# Refining a minibinder against y4jC, swap by swap

The target is the uncharacterized protein y4jC from Sinorhizobium fredii.

Target sequence: MIGPSRGLRIMVATQPVDFRRGMNGLVALVGSALLADPYCGDIFVFRAKRCDRLRCIYWDGSGMILSTKWLESGKFIFPPVKDGALHMSPEEFSLLVAGLDWTRVKRKPVKRPTKVA

Starting minibinder: MVKRWLVTLPSGKRIVVAVEKIGEEVVVSFRDLDNGSIHRFEFEPSNKGRSVRDLVLEAMSFYFFATGLLPQLPKVRIRFLSSS

The predicted pose of the binder on its target:
Amino acid sequence: MIGPSRGLRIMVATQPVDFRRGMNGLVALVGSALLADPYCGDIFVFRAKRCDRLRCIYWDGSGMILSTKWLESGKFIFPPVKDGALHMSPEEFSLLVAGLDWTRVKRKPVKRPTKVA
Amino acid sequence: MVKRWLVTLPSGKRIVVAVEKIGEEVVVSFRDLDNGSIHRFEFEPSNKGRSVRDLVLEAMSFYFFATGLLPQLPKVRIRFLSSS
């Protein structure tokens, strides 16, 4: 099977970030804004104010990697702006990255509560 | 220096993979030829001891995970396009 098989979580930050921040700035935001360990292997997703760009940062076991995606046309459908983060399934993440509607994906029951009312 | 390859998946989807060295930094990018989107990978200096091949393989692994594309790597066709 191709793709990560590590059981990783995907965390999407809901607040827009100024992408003039470099990789070190995003690593700091994982700690300070998301209260998470940037070296744990989870994928941390950030959005710009403009809806045509997103960035992912993750530790792959050997180094920190920054992935930036631009859409030629269309816009990403980002989660509503809130404090904190939203966890996504790999299926939801792939739709988000494609610029498609991920909000209609049926979620399987999970042991960890990730939603707040 | 930039090297480019055309990657054709079994589905027929075509992706241009570019590997660029900027000083000592390596940048790997993927352009989806169907929709024009670009996925660019930058590596922290802590990756300095890794080969270009290893960095490209990591970028490819993440790219296919993130896009949901199913490459079936033994069936992927790869054609060198250019070096500049």

Every structure and outcome here comes from computed predictions, not from measurement.

## Step 1: Positions 66 and 71

We swap the binder's alanine 66 to methionine and proline 71 to arginine. Ala66, in the first helix, touches target Phe93 and hydrogen-bonds through its backbone to Ser94. Pro71, in the second helix, rests on target Ile2.

The predicted affinity conferred by these swaps trails that of the starting design, which we keep. Met66 reaches target Val97, but the Ser94 bond disappears and Arg71 finds no lasting partner. Either loss could be responsible.

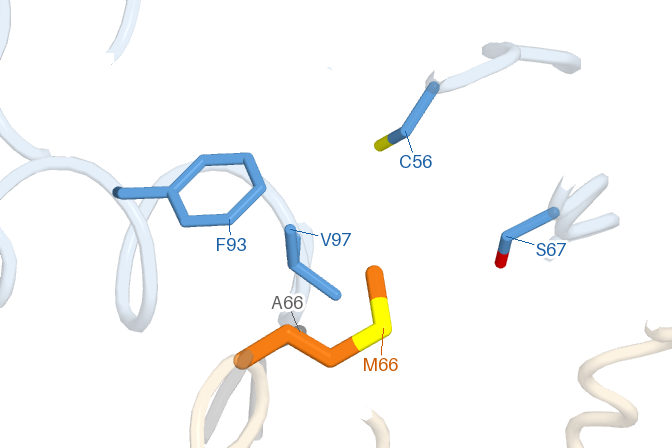
Alanine 66 to methionine, with the old side chain in gray, the new one in orange, and target residues including Phe93 and Val97 in blue. Throughout, dashed lines are the polar contacts of just the one model drawn; the text counts only contacts that most of the models share.

## Step 2: Positions 46, 47 and 62

This step changes serine 46 to tyrosine, asparagine 47 to methionine and phenylalanine 62 to tryptophan. In a binder loop, Ser46 grazes target Trp59 and Asn47 hydrogen-bonds to the target's Met64 backbone. Helical Phe62 sits against target Ile43, Cys56, Tyr58, Ser67 and Phe93.

Binding-wise, the variant is predicted to be severely impaired, and we discard it. No reliable bound arrangement emerges. Tryptophan may be too bulky for so enclosed a site, though the loop swaps could also contribute.

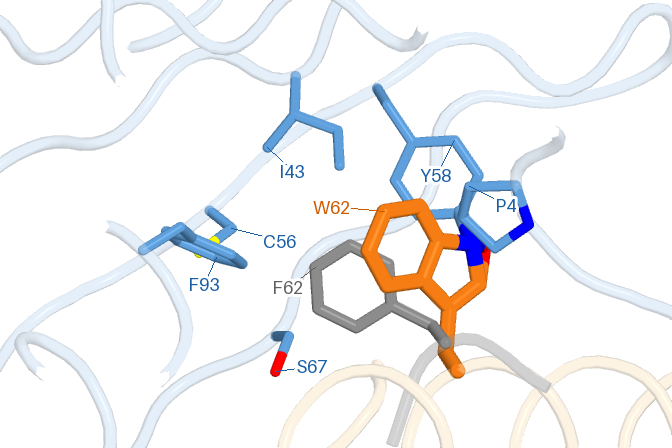
Phenylalanine 62 to tryptophan, among target Ile43, Cys56, Tyr58 and Phe93.

## Step 3: Positions 41, 65 and 67

Next come phenylalanine 41 to proline, phenylalanine 65 to lysine and threonine 67 to glutamate. Phe41, in the binder's fourth strand, touches target Ser67. On the first helix, Phe65 covers target Pro4, Ile10, Ile43, Pro90 and Phe93, while Thr67 skims target Ser94.

Owing to these swaps, the modelled complex weakens sharply, so the start remains best. The binder cannot be placed with confidence. Proline lacks the backbone NH used in strand pairing, and lysine brings charge to a greasy patch, so both are plausible causes.

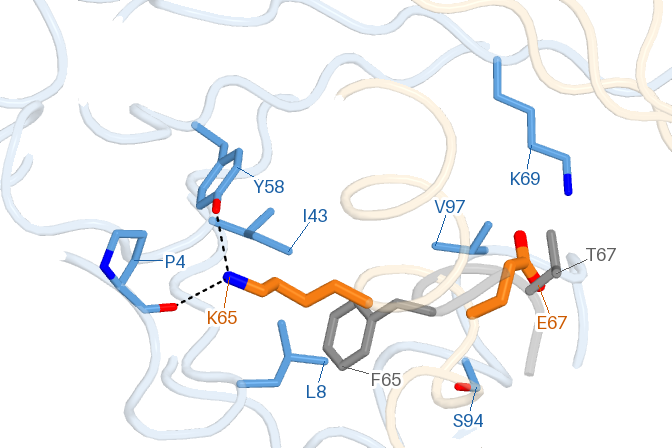
Phenylalanine 65 to lysine and threonine 67 to glutamate, near target Leu8, Ile43 and Ser94.

## Step 4: Positions 37 and 65

We try serine 37 to arginine and phenylalanine 65 to leucine. Ser37, in the fourth strand, leans on target Leu71, and Phe65 covers the target's nonpolar patch around Ile43.

Following these swaps, the binder is expected to hold the target far less tightly, and we drop both. The model settles on no convincing complex. Leucine is hydrophobic but may be too small to replace the ring, although Arg37 could share the blame.

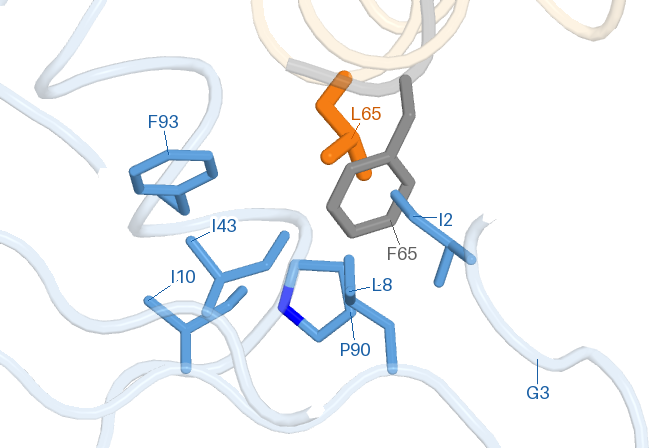
Phenylalanine 65 to leucine, with target Ile10, Ile43, Pro90 and Phe93.

## Step 5: Positions 58 and 65

Now glutamate 58 to methionine accompanies phenylalanine 65 to leucine. Glu58, on the same helix as Phe65, hydrogen-bonds to target Tyr58 and lies against target Ile65 and the similarly charged Asp60.

The computed binding call is a large loss, leaving the start in place. Again there is no dependable structure to inspect. Any relief of charge repulsion fails to rescue the variant. Suspicion of Leu65 grows, though it has not been tested alone.

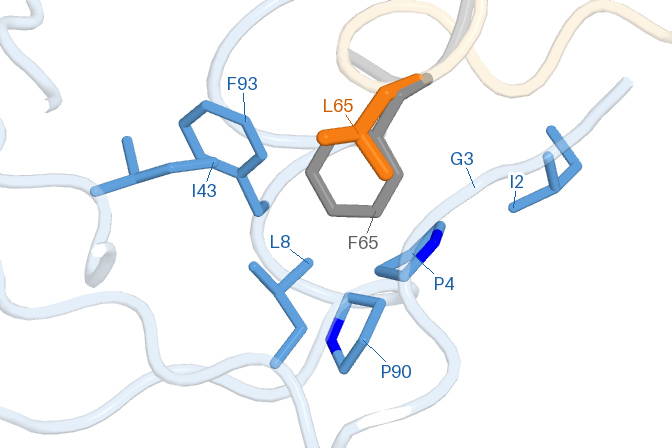
Phenylalanine 65 to leucine, with target Pro4, Leu8, Ile43 and Phe93.

## Step 6: Positions 40 and 44

We swap arginine 40 to leucine and glutamate 44 to aspartate. Strand residue Arg40 pairs its backbone with target Thr68 and lies on Trp70. Loop residue Glu44 pairs with the target's Met64 backbone and touches Met23 and Met64.

As long as these swaps are included, the binder is predicted to outbind the start, making this the best design so far. Both positions keep their contacts, and binder Ser46 now meets target Trp59 and hydrogen-bonds to the Met64 backbone. Leucine may suit the tryptophan ring, or the shorter aspartate may let the loop settle closer.

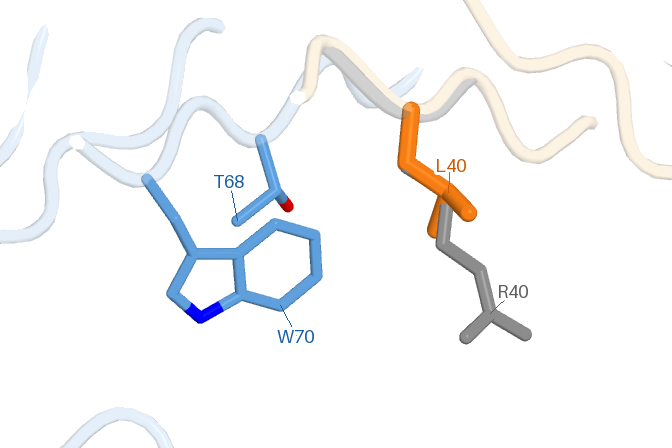
Arginine 40 to leucine, beside target Thr68 and Trp70.

## Step 7: Positions 44 and 47

This step changes aspartate 44 to tryptophan and asparagine 47 to tyrosine. Both loop residues hydrogen-bond to the target's Met64 backbone. Asp44 also touches target Met23 and Met64, and Asn47 touches target Gly63.

The predicted affinity conferred by the pair falls far below that of the best design so far, so neither stays. Trp44 trades packing on target Met64 for Asn24, and binder Ser46 loses its hold on target Trp59 and Met64. The large rings probably distort the loop's fit.

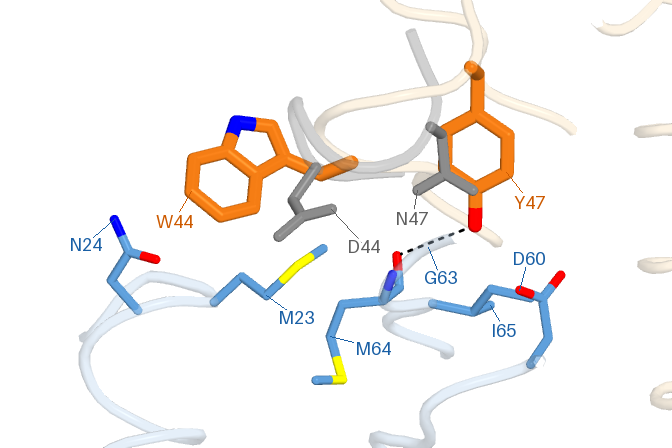
Aspartate 44 to tryptophan and asparagine 47 to tyrosine, near target Met23, Asn24, Gly63 and Met64.

## Step 8: Positions 47 and 68

We try asparagine 47 to histidine and glycine 68 to glutamine. Asn47 contacts target Gly63 and Met64, while Gly68, just past the first helix, brushes target Ser94.

Binding-wise, the modelled variant is essentially unchanged, and we do not adopt it. His47 hydrogen-bonds to target Asp60, and Gln68 to the target's Pro90 backbone. Binder Ser46 lets go of target Trp59 and Met64, however, so gains and losses may cancel.

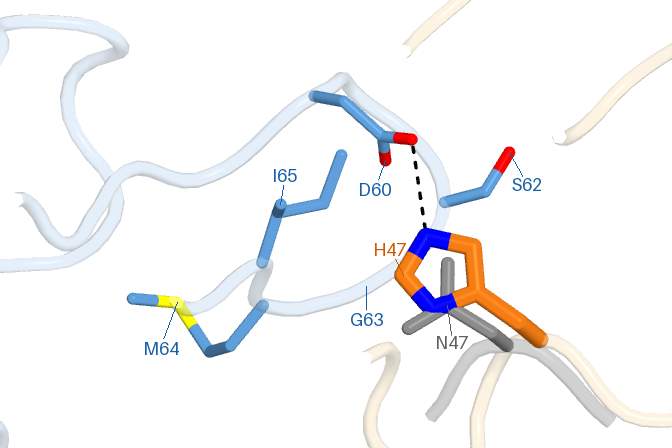
Asparagine 47 to histidine, with target Asp60, Ser62, Gly63 and Met64.

## Step 9: Positions 35 and 66

Next are asparagine 35 to arginine and alanine 66 to threonine. Loop residue Asn35 scarcely reaches target Glu72, and Ala66 contacts target Phe93 and Ser94.

Owing to these swaps, the predicted complex strengthens slightly, and we carry both forward. Arg35 lies on target Leu71 and hydrogen-bonds to Ser73. Target Glu72 gains a salt bridge with binder Arg31 and a backbone bond with binder Gly36. Thr66 keeps the contact with target Phe93, but the binder's neighbouring phenylalanines lose some packing, perhaps limiting the gain.

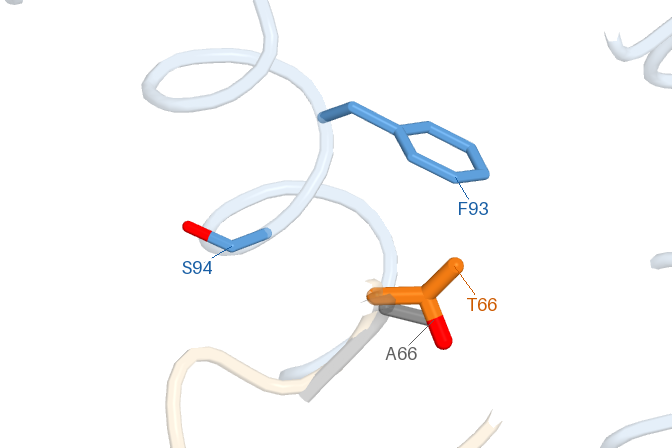
Alanine 66 to threonine, beside target Phe93 and Ser94.

## Step 10: Positions 44 and 50

We swap aspartate 44 to tyrosine and arginine 50 to glutamine. Asp44 contacts target Met23 and Met64. Arg50, further along the loop, forms a salt bridge with target Asp60 and touches Ser62.

Following these swaps, the binder is expected to bind much less tightly, so we set them aside. Tyr44 retains only target Met23, and Gln50 hardly reaches its former partners. Losing both the backbone bond and the salt bridge likely unmoors the loop.

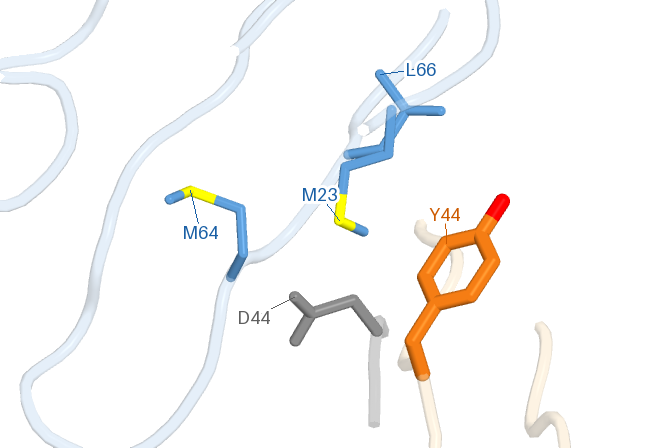
Aspartate 44 to tyrosine, with target Met23, Met64 and Leu66.

## Step 11: Positions 31 and 50

Here arginine 31 to valine joins arginine 50 to glutamine. Arg31, on the third strand, pairs its charge with target Glu72, as Arg50 does with target Asp60.

The computed binding call is a heavy loss, and both arginines stay. Val31 makes no consistent contact. Gln50 hydrogen-bonds to target Asp60 and Ser62, but these neutral bonds apparently cannot make up for the lost salt bridges.

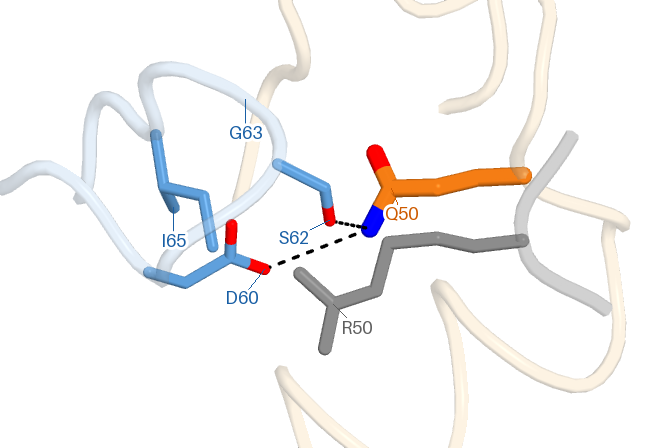
Arginine 50 to glutamine, near target Asp60 and Ser62.

## Step 12: Positions 38, 40 and 66

We change isoleucine 38 to leucine, leucine 40 to glutamate and threonine 66 to serine. Ile38 and Leu40 pair backbones with target Trp70 and Thr68 respectively, and Thr66 touches target Phe93.

With these swaps included, the binder is predicted to track the best design so far closely, and that design stands. Leu38 and Glu40 both lie on target Trp70, and Ser66 adds target Val97. The backbone bonds survive, which probably explains the strand's tolerance.

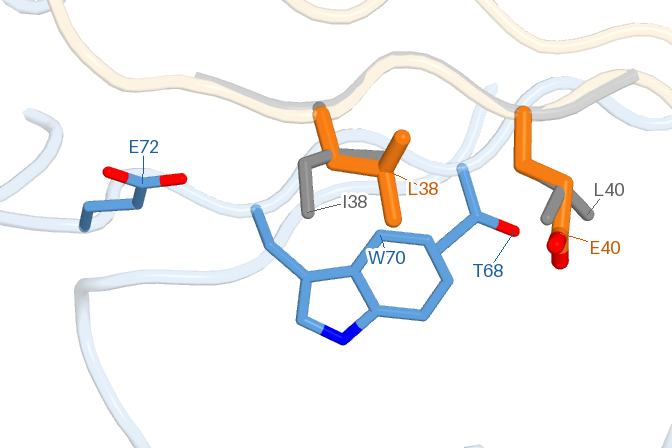
Leucine 40 to glutamate and isoleucine 38 to leucine, with target Thr68, Trp70 and Glu72.

## Step 13: Positions 61, 66 and 71

We try serine 61 to arginine, threonine 66 to serine and proline 71 to glutamate. Helical Ser61 brushes the target's N-terminus, Thr66 touches target Phe93, and Pro71 by now has no stable partner.

The predicted affinity conferred by these swaps exceeds that of the best design so far, so all three go forward. The new side chains explain little: Arg61 only grazes target Tyr58, Ser66 stays on target Phe93, and Glu71 remains free. However, binder Phe62 regains target Phe93, and binder Phe65 regains target Ile10 and Ile43, suggesting a better-seated helix.

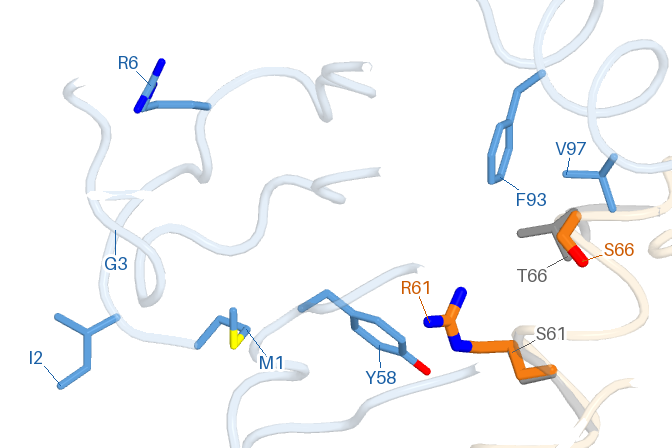
Threonine 66 to serine and serine 61 to arginine, with target Ile2, Tyr58, Phe93 and Val97.

## Step 14: Positions 38, 66 and 72

Next come isoleucine 38 to leucine, serine 66 to alanine and glutamine 72 to glutamate. Ile38 rests on target Trp70 and Ser66 on target Phe93. Gln72, in the second helix, has no regular contact.

Binding-wise, the variant is predicted to be about the same, and we leave it behind. Leu38 and Ala66 keep those partners, and binder Glu72 gains none, so these modest swaps seem to disturb little.

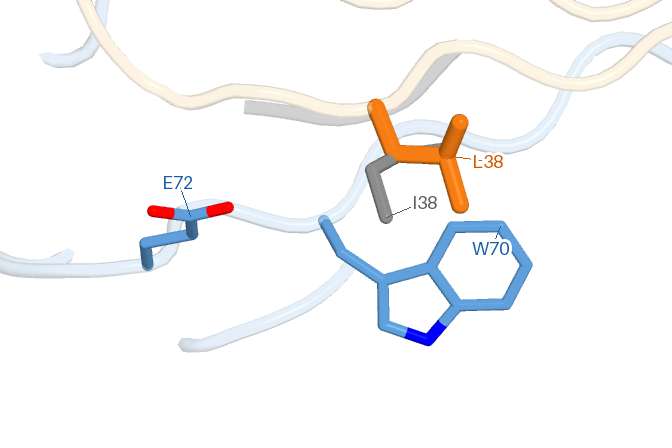
Isoleucine 38 to leucine, beside target Trp70 and Glu72.

## Step 15: Positions 50 and 62

We swap arginine 50 to asparagine and phenylalanine 62 to leucine. Arg50 holds target Asp60, while Phe62 nestles among target Ile43, Cys56, Tyr58 and Phe93.

Owing to these swaps, the modelled complex weakens greatly, and we reject them. Asn50 loses the salt bridge, and Leu62 touches only target Tyr58 and Ile65. Both replacements appear too short for their sites, though their effects cannot be separated.

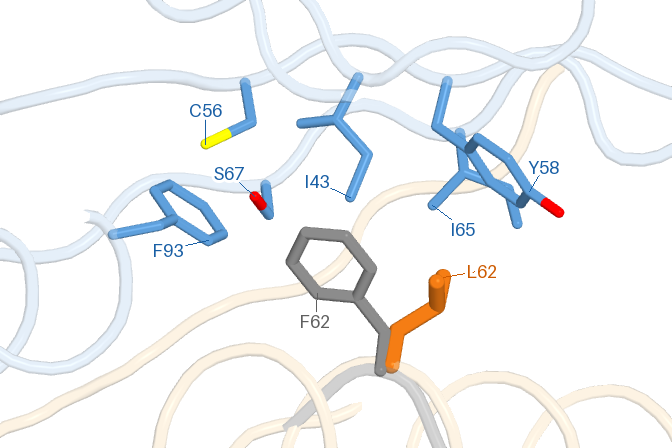
Phenylalanine 62 to leucine, among target Ile43, Cys56, Tyr58, Ile65 and Phe93.

## Step 16: Positions 36, 37 and 68

This step changes glycine 36 to arginine, serine 37 to glycine and glycine 68 to serine. Gly36 pairs backbones with target Glu72, Ser37 touches target Leu71, and Gly68 skims target Ser94.

Following these swaps, the binder is expected to bind about as tightly as the best design so far, which we retain. Arg36 hydrogen-bonds to target Ser73, and Ser68 to target Ser94. These gains may be offset by losing the Glu72 backbone bond, the Leu71 contact and binder His39's bond to target Ser67.

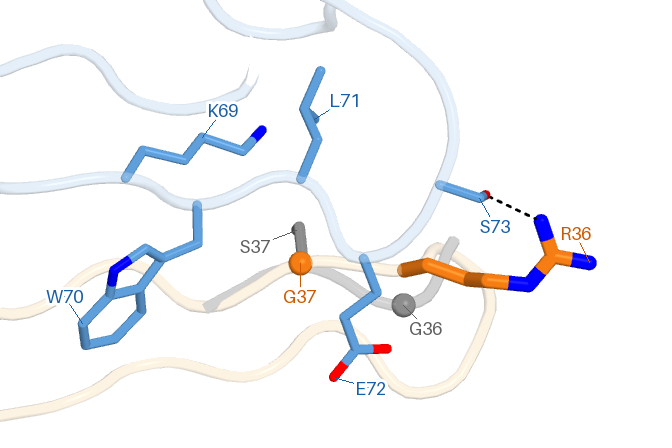
Glycine 36 to arginine and serine 37 to glycine, near target Leu71, Glu72 and Ser73.

## What this target wants from a binder

The best design overall carries the swaps from steps 6, 9 and 13, leaving Arg35, Leu40, Asp44, Arg61, Ser66 and Glu71. Its predicted binding is far better than the start's.

Final sequence: MVKRWLVTLPSGKRIVVAVEKIGEEVVVSFRDLDRGSIHLFEFDPSNKGRSVRDLVLEAMRFYFFSTGLLEQLPKVRIRFLSSS

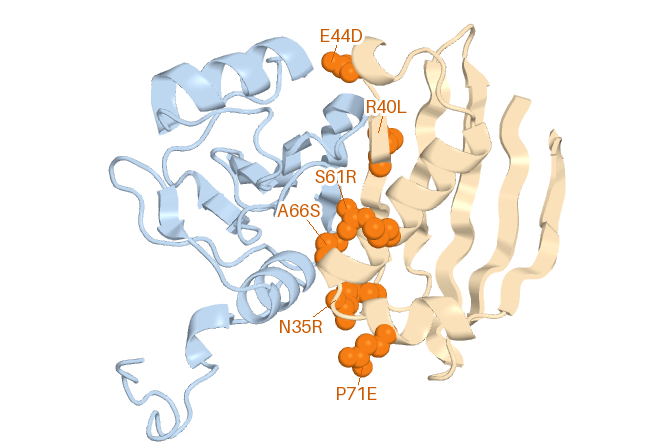
The whole final complex, with the target in pale blue, the binder in pale orange, and side chains that differ from the start as orange spheres.

Because swaps always come in groups, preferences at single positions are inferences. The predictions favor a binder strand and adjoining loop whose backbone, at positions 36, 38, 40, 42 and 44, pairs with target Glu72, Trp70, Thr68, Leu66 and Met64. Binder positions 38 and 40 accept several side chains able to lie on target Trp70.

In that loop, the predictions favor compact, polar residues: aspartate at 44, serine at 46, and asparagine or histidine at 47. They also favor arginines at binder positions 50 and 31, facing target Asp60 and Glu72. Binder Arg35 may help, though its partner shifts to the target's Ala98 backbone in the final model.

On the first helix, they favor phenylalanines at 62 and 65 over the target's hydrophobic patch around Ile43 and Phe93, with a small residue at binder position 66. They argue against replacing either ring, putting proline in the pairing strand, crowding position 44 with an aromatic side chain, or removing the charge at 50.